# Variants of a minibinder against peptide-methionine (S)-S-oxide reductase

The target was peptide-methionine (S)-S-oxide reductase from Gammaproteobacteria.

Target sequence: METIGLGGSCHWCTEAIFRSLKGVREVEQGWLSAQGLDGMSEGILVRFDPAGIDLYTLIQIHLHTHSCTSNHSLRHRYRSAVYAFSPEQQRASQICLKALQSEFEHPVLTEALRFDAFEPSRQALQDYFYRNPQRPFCQVRISPKLSFLLKQFGAYVDGNKRQVIEQSVVDSDADSAVSPDTSSATESANL

Starting binder, our first reference: MIPIKKQKLFVKAHLEHTENHPEDDPGEGNKARAEKFISELRAILKELEEQDKNGVKEVPDDIF

A model of the two together, with the target as the first chain:
């Protein structure tokens, strides 16, 4: 069993992605700080079995599910990082990030940082998506990311979670299908 | 790229949550940190509203 922290986008979205994966035993949504850096940033803790899913795959999924090449104005709140719990895990994460760069046109900004502290979100916010996938934010923002996860990383998705995700995508598409514009102007089908 | 109207919805959703639950930000000074985020979100929303008025239909999906 290993633990990592992940940050880079809204922790409701990040939580849903990693709660969907086989080999992930626990996800806690909250706030992370890194050694030598001020401030806390939105993130998650992931406890995983390396025999079920490896560090490289977790980092790969993370990079493809947040805007890891964008240095936007909210980056201080959404620090793009892997938070390592040991020097060895930090070095392994750096190796993964370097290897994954070739999958992106622009420099990956994600850093392998040393974990400092974690503050969990209040209990009512934990498991945000799976508690009620029908919430507007879940349909508009999270379901499209989970649809991408199924499409590109489906071999890693927990079989029990796959059905919930598929139903959420159908429900999200039904709301979008009320919009008549999917026929010609739809390069922007929800992400 | 996403439709500008969707990006406005994302910004509004985060703004509404943070205004109603500033205590969700961590640690001492959480009220000040929430107020800063609210100010940042309002500035982003204002920029999006100006772009929409000027006919922009899509924006990068890179801030959440």
């Amino acid at each position: 069993m290993e633990t990592i922290g992940l940050g880079g986008s809204c922790h409701w979205c990040t939580e849903a992605i990693f709660r969907s994966l086989k080999g992930v035993r626990e996800v806690e949504q909250g706030w992370l700080s890194a050694q030598g850096l001020d401030g806390m940033s939105e993130g998650i803790l992931v406890r995983f079995d390396p025999a079920g899913i490896d560090l490289y795959t977790l980092i790969q999924i993370h990079l493809h599910t947040h805007s890891c090449t964008s240095n936007h104005s909210l980056r201080h709140r959404y620090r793009s990082a892997v938070y390592a719990f040991s020097p060895e895990q930090q070095r392994a994460s750096q190796i993964c990030l370097k290897a994954l760069q070739s999958e992106f046109e622009h420099p990956v900004l994600t850093e392998a940082l040393r974990f400092d502290a974690f503050e969990p979100s209040r209990q009512a916010l934990q498991d945000y998506f799976y508690r009620n996938p029908q919430r507007p934010f879940c349909q508009v923002r999270i379901s499209p990311k989970l649809s991408f996860l199924l499409k590109q990383f489906g071999a890693y998705v927990d079989g029990n979670k796959r059905q919930v995700i598929e139903q959420s995508v159908v429900d999200s598409d039904a709301d979008s299908a009320v919009s008549p514009d999917t026929s010609s102007a739809t390069e922007s089908a929800n992400l | 790229m996403i439709p500008i109207k969707k990006q406005k919805l994302f910004v509004k959703a985060h703004l509404e949550h943070t205004e109603n639950h500033p205590e969700d930000d961590p640690g001492e000074g959480n009220k000040a940190r929430a107020e800063k985020f609210i100010s940042e979100l309002r500035a982003i929303l204002k920029e999006l509203e100006e772009q929409d008025k000027n006919g922009v239909k899509e924006v990068p999906d890179d801030i959440f």

Nothing here was measured; every structure and outcome was a computational prediction.

1. We begin with Asp24Tyr. In a binder loop, Asp24 formed a salt bridge with target Arg122 and a hydrogen bond from its backbone to target Trp31. Per the model, the swap probably did not alter affinity, so the reference stayed. The binder shifted, Tyr24 only grazed target Trp31, Arg77 and Arg122, and binder Arg33 settled against Trp31, perhaps offsetting the lost bonds.

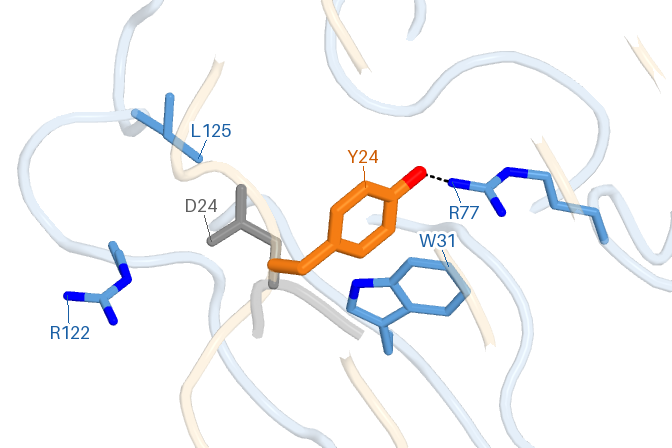
Asp24Tyr, with the old side chain gray, the new one orange, and target Trp31, Arg77, Arg122 and Leu125 blue. In every panel, a dashed line is a polar contact in that particular model; only those that persist from model to model count as bonds in the text.

2. Asp24Phe/Pro26Met replaced the same aspartate and a proline that lay against target Trp31, Met40 and Glu119. This mutant showed no change in predicted affinity and was set aside. Phe24 reached target Trp12 and Leu125, while Met26 took over the backbone bond to Trp31 and the contact with Arg122, a possible compensation.

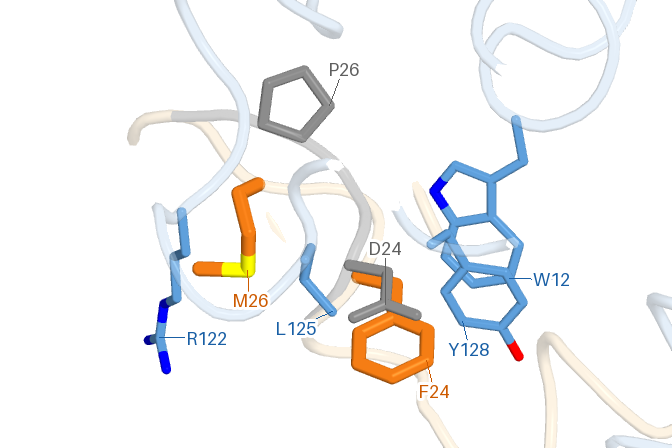
Asp24Phe/Pro26Met near target Trp12, Arg122, Leu125 and Tyr128, with the old binder overlaid on the new pose.

3. Glu58His removed a negative charge from a binder loop near the target's equally negative Glu187. It was expected to leave binding as it was, and was not kept. His58 found no lasting partner, and binder Ala13 met target Phe137. Any original repulsion apparently cost little.

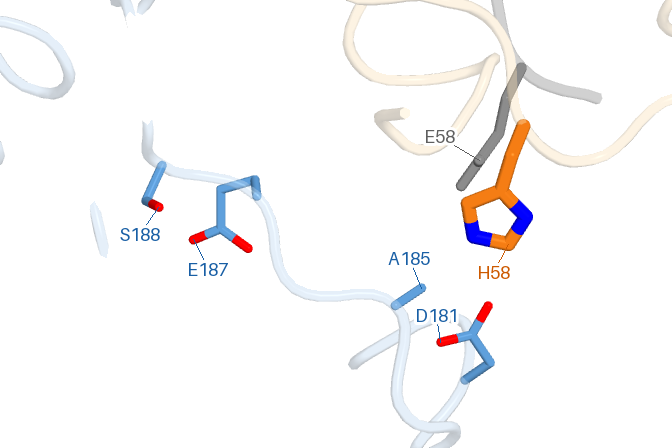
Glu58His with target Asp181, Ala185, Glu187 and Ser188.

4. Phe10Tyr added a hydroxyl to a ring in the binder's first helix that rested on target Val140 and Arg141. Following the swap, the modelled complex was about equally stable, and the reference stood. Tyr10 touched the same pair, suggesting that the hydroxyl neither helped nor intruded.

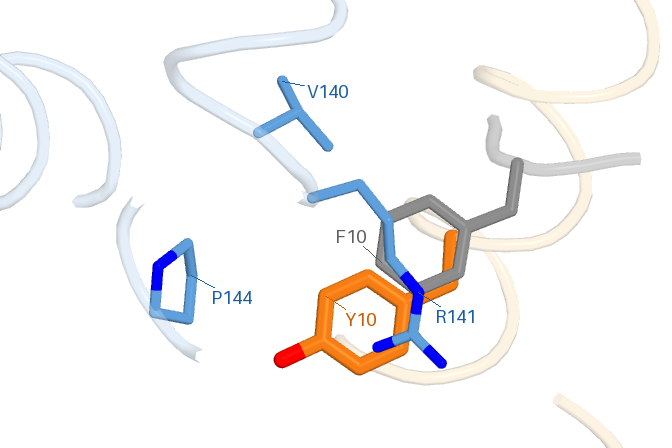
Phe10Tyr beside target Val140, Arg141 and Pro144.

5. Ile63Asn made a residue in the binder's tail polar where it had leaned on target His72. Predicted affinity was maintained, and the reference kept its isoleucine. Asn63 scarcely reached His72, so that packing probably contributed little.

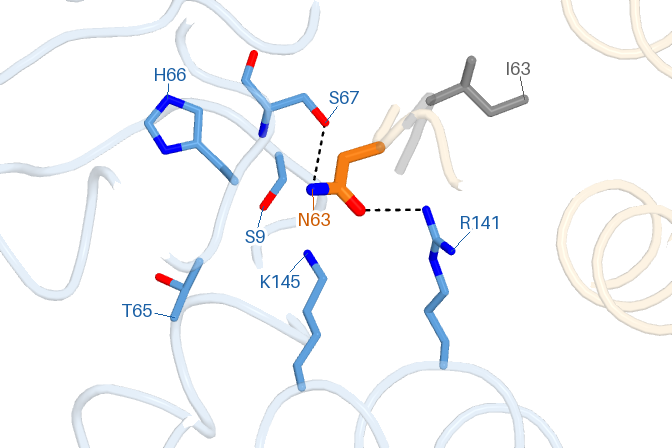
Ile63Asn near target Ser9, His66, Ser67, Arg141 and Lys145, with the old binder overlaid on the new pose.

6. Pro3Ala changed a loop residue near the binder's amino terminus that had no consistent target contact. According to the model, affinity probably stayed the same, and the swap was dropped. The pose moved, but Ala3 also lacked a partner, as would fit a position outside the interface.

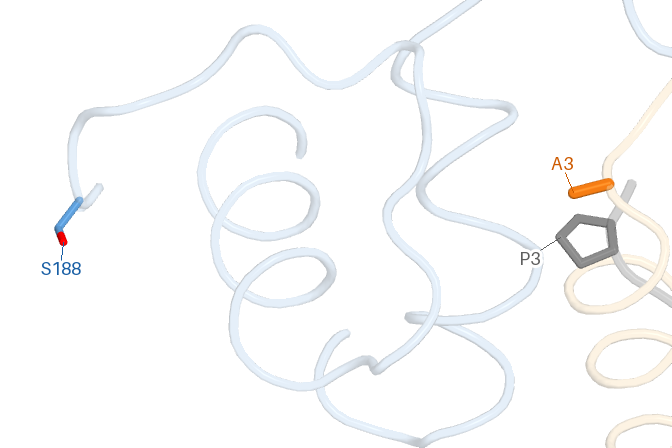
Pro3Ala with target Ser188.

7. Ala13Phe/Glu40Met altered both binder helices. Ala13 had only brushed target Phe137, while Glu40, in the second helix, touched target Leu74 and hydrogen-bonded to His76. This mutant showed a large gain in predicted affinity and became the reference. Phe13 now pressed against Phe137, and the new methionine lay on target Ser73 and Leu74. Binder His21 reached target Arg122, although binder Asp25 lost its salt bridge to target Arg77. Better coverage of two hydrophobic patches was the likely reason, but neither swap was tested alone.

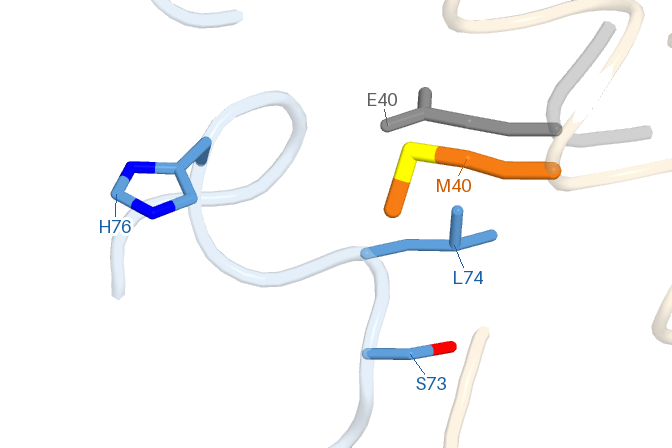
Glu40Met beside target Ser73, Leu74 and His76.

8. Asp24Glu/Asp25Phe changed neighboring loop residues, the first bonded to target Trp31 and Arg122, the second resting on Trp31. The pair was expected to weaken binding greatly and was discarded. Glu24 kept the salt bridge but lost the backbone bond, while Phe25 still touched Trp31. Binder His21 also left Arg122, and binder Asp62 lost its backbone bond to target Ser70. The loop may have fitted less well, though the blame could not be divided.

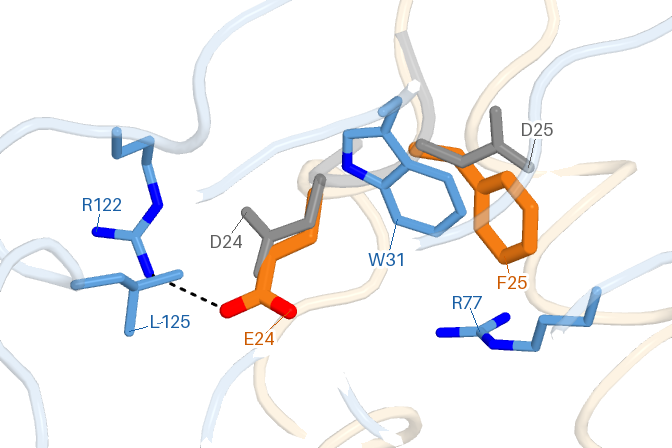
Asp24Glu/Asp25Phe among target Trp31, Arg77, Arg122 and Leu125.

9. Lys6Glu/Phe37Gln replaced a first-helix lysine with no regular partner and a second-helix ring lying on target Leu74 and Arg77. Following these swaps, the modelled complex was far less stable, and the reference stood. Glu6 touched target Val140, while Gln37 kept Arg77 but lost Leu74. Despite new hydrogen bonds elsewhere, binder Ile63 also left target His72 and Leu74. Uncovering the leucine plausibly hurt, but so might the charge reversal.

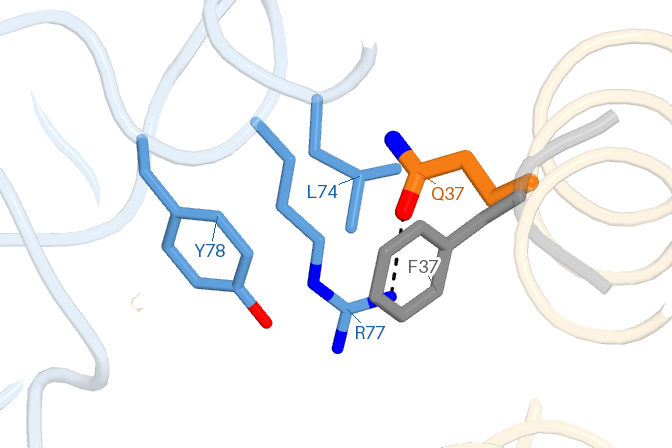
Phe37Gln beside target Leu74, Arg77 and Tyr78.

10. Phe10Ile put a branched aliphatic side chain in place of the ring on target Val140 and Arg141. Relative to the reference, predicted affinity increased, and the swap was carried forward. Ile10 held both contacts and binder Lys6 joined it on Val140, although the binder's tail lost contacts with target Leu74 and Lys145. A smaller side chain may have let the helix sit more snugly.

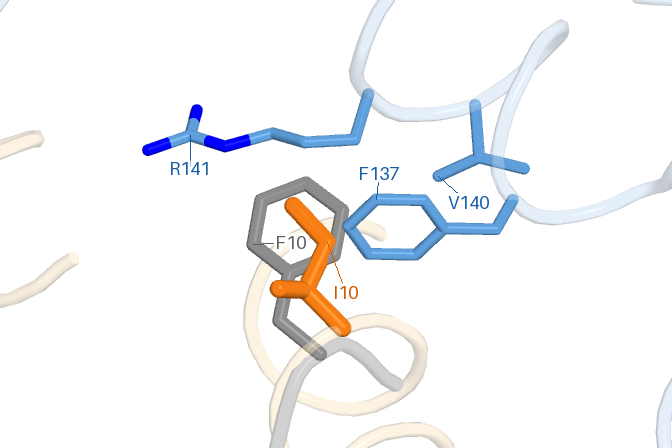
Phe10Ile with target Phe137, Val140 and Arg141.

11. Asp24Val returned to the loop aspartate bonded to target Trp31 and Arg122. Per the model, it probably lowered affinity sharply, so Asp24 stayed. Val24 lost both bonds and touched target Leu125 instead. Those losses alone did not explain the result, since the aromatic mutants had tolerated them in an earlier reference. Valine's branching close to the backbone may have suited this loop poorly.

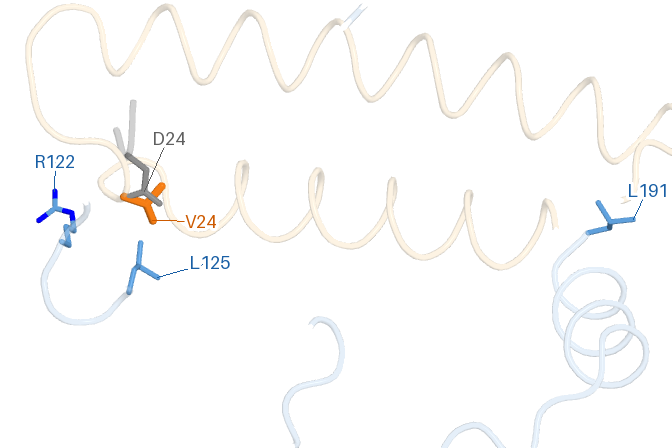
Asp24Val near target Arg122, Leu125 and Leu191.

12. Asp25Glu lengthened by one carbon an acidic loop residue that rested on target Trp31. The mutant showed a gain in computed affinity and became the reference. Glu25 kept that contact and restored the salt bridge to target Arg77, probably through its longer reach. Nearby, binder Pro26 traded target Glu119 for target Met40, the backbone of binder Gly27 bonded to Glu119, and binder Arg33 met Trp31.

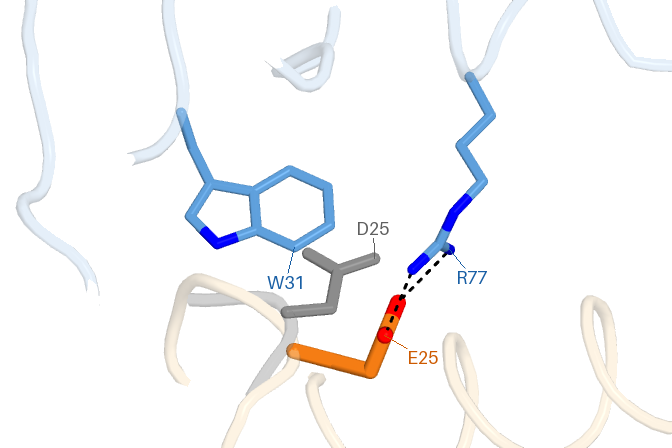
Asp25Glu with target Trp31 and Arg77.

13. Phe13Leu removed a first-helix ring that by now touched both Trp12 and Phe137 of the target. It was expected to leave binding much as it was, and was not adopted. Leu13 kept Phe137 and exchanged Trp12 for target Pro136, suggesting that an aromatic ring was not essential here.

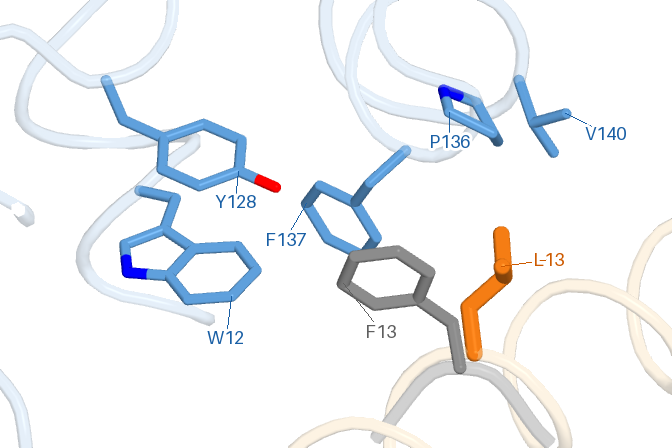
Phe13Leu among target Trp12, Tyr128, Pro136, Phe137 and Val140.

14. Ile10Thr placed a smaller, polar residue where isoleucine met target Val140 and Arg141. Afterward the predicted complex was about equally stable, and Ile10 remained. Thr10 touched only Arg141, and binder Lys6 lost its hydrogen bond to the Val140 backbone, but the tail regained target Leu74 and Lys145. The compact, branched shape that threonine shares with isoleucine may have mattered more than hydrophobicity.

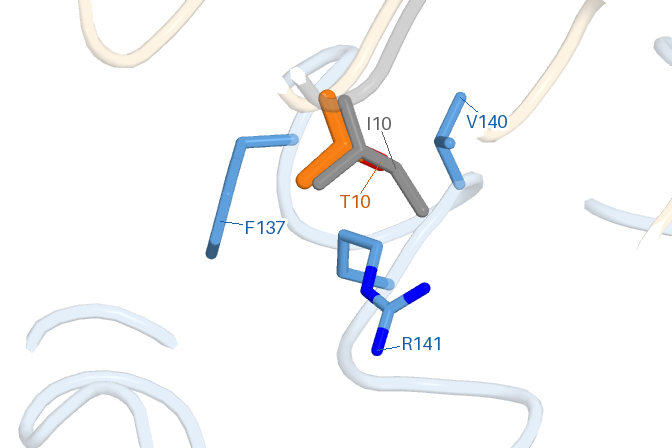
Ile10Thr beside target Phe137, Val140 and Arg141.

15. Phe13Val substantially shortened the side chain lying against target Trp12 and Phe137. Computed affinity was maintained relative to the reference, which stayed in place. Val13 still reached Phe137, and binder His14 picked up Trp12, perhaps covering for the missing ring.

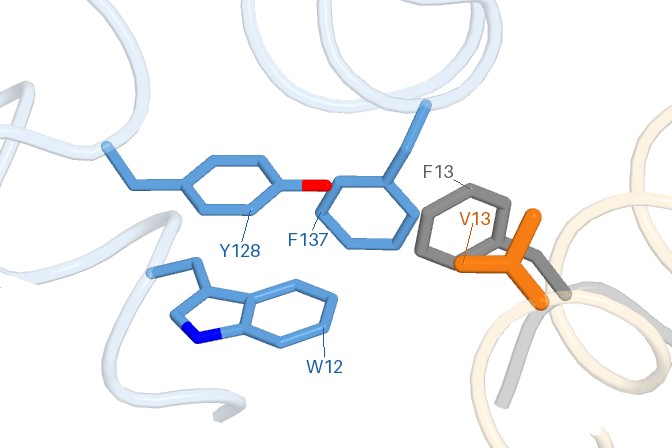
Phe13Val with target Trp12, Tyr128 and Phe137.

16. His17Lys/Pro26Phe changed a first-helix histidine on target Trp12 and the loop proline on target Trp31 and Met40. By the model's account, the pair probably lowered affinity greatly, and neither swap was kept. Lys17 retained Trp12 but brought a positive charge near target Arg77. Phe26 kept the proline's partners and added target Glu119, yet the backbone bonds from binder Asp24 to Trp31 and binder Gly27 to Glu119 disappeared. Repulsion, a loop no longer braced by proline, or both could have been responsible.

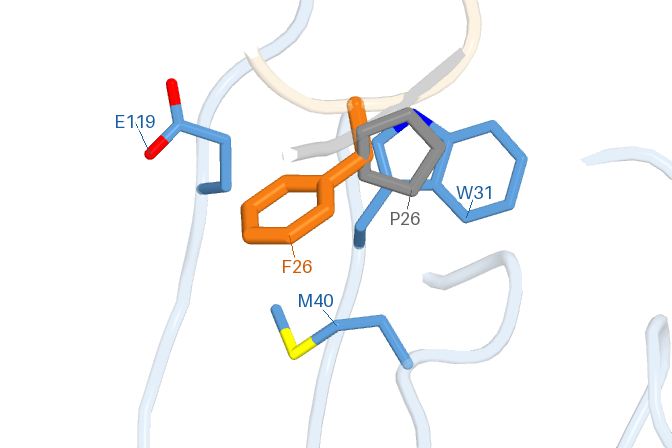
Pro26Phe beside target Trp31, Met40 and Glu119.

17. Phe13Ile put another aliphatic residue in place of the ring on target Trp12 and Phe137. This mutant showed no appreciable change in predicted affinity, and Phe13 stayed. Ile13 touched target Pro136 and Phe137, while binder Lys6 lost its bond to the backbone of target Val140. Phenylalanine, leucine, valine and isoleucine all reached Phe137, which may have been all this position needed.

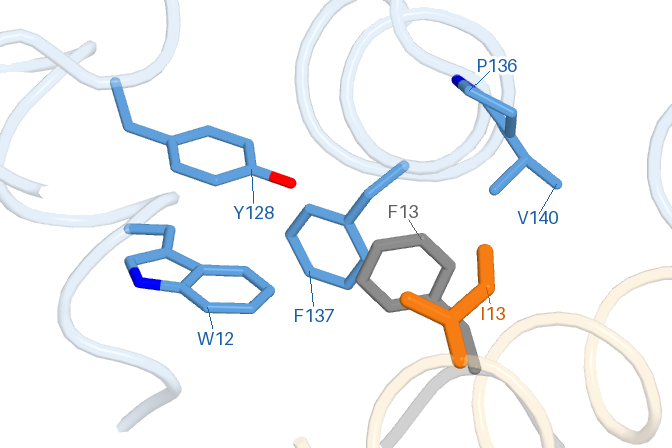
Phe13Ile among target Trp12, Tyr128, Pro136, Phe137 and Val140.

The best design overall was the twelfth mutant, carrying Phe10Ile/Ala13Phe/Asp25Glu/Glu40Met. It was predicted to bind far better than the starting binder, and its interface was modelled with confidence.

Final sequence: MIPIKKQKLIVKFHLEHTENHPEDEPGEGNKARAEKFISMLRAILKELEEQDKNGVKEVPDDIF

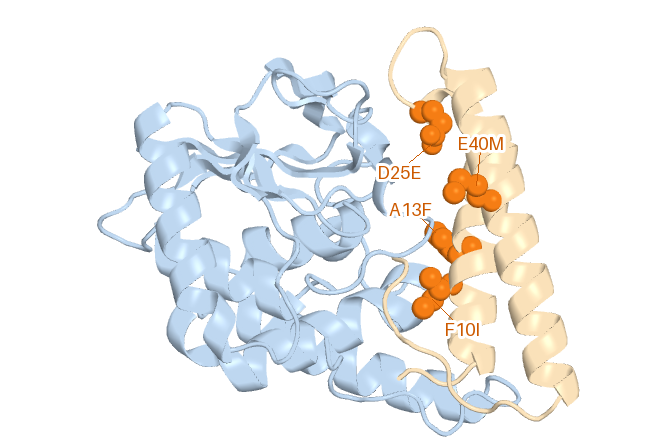
The whole final complex, with the target pale blue, the binder pale orange and the side chains that differ from the start as orange spheres.

So what did this target want? On the binder's first helix, the predictions favored a compact, branched residue at position 10, isoleucine or threonine, facing target Val140 and Arg141. At position 13, several hydrophobic side chains served about equally against target Phe137. On the second helix, they favored nonpolar cover for target Leu74, supplied by binder Phe37, Met40 and Ile44, although positions 37 and 40 were changed only in double mutants and 44 was never varied.

In the loop between the helices, the favored arrangement paired binder Asp24 with target Arg122 and the longer Glu25 with target Arg77, while binder Pro26 rested on target Trp31 and the loop's backbone bonded to target Trp31 and Glu119. In the tail, binder Asp61 bridged to target Arg141 and binder Phe64 lay on target Leu74 and Tyr78, but neither was tested. Swaps at binder positions 3, 58 and 63 made little predicted difference.

The predictions argued most directly against valine at position 24. With the caution due to paired swaps, they also argued against a polar residue at 37, a positive charge at 17 near target Arg77, and bulky rings at 25 or 26.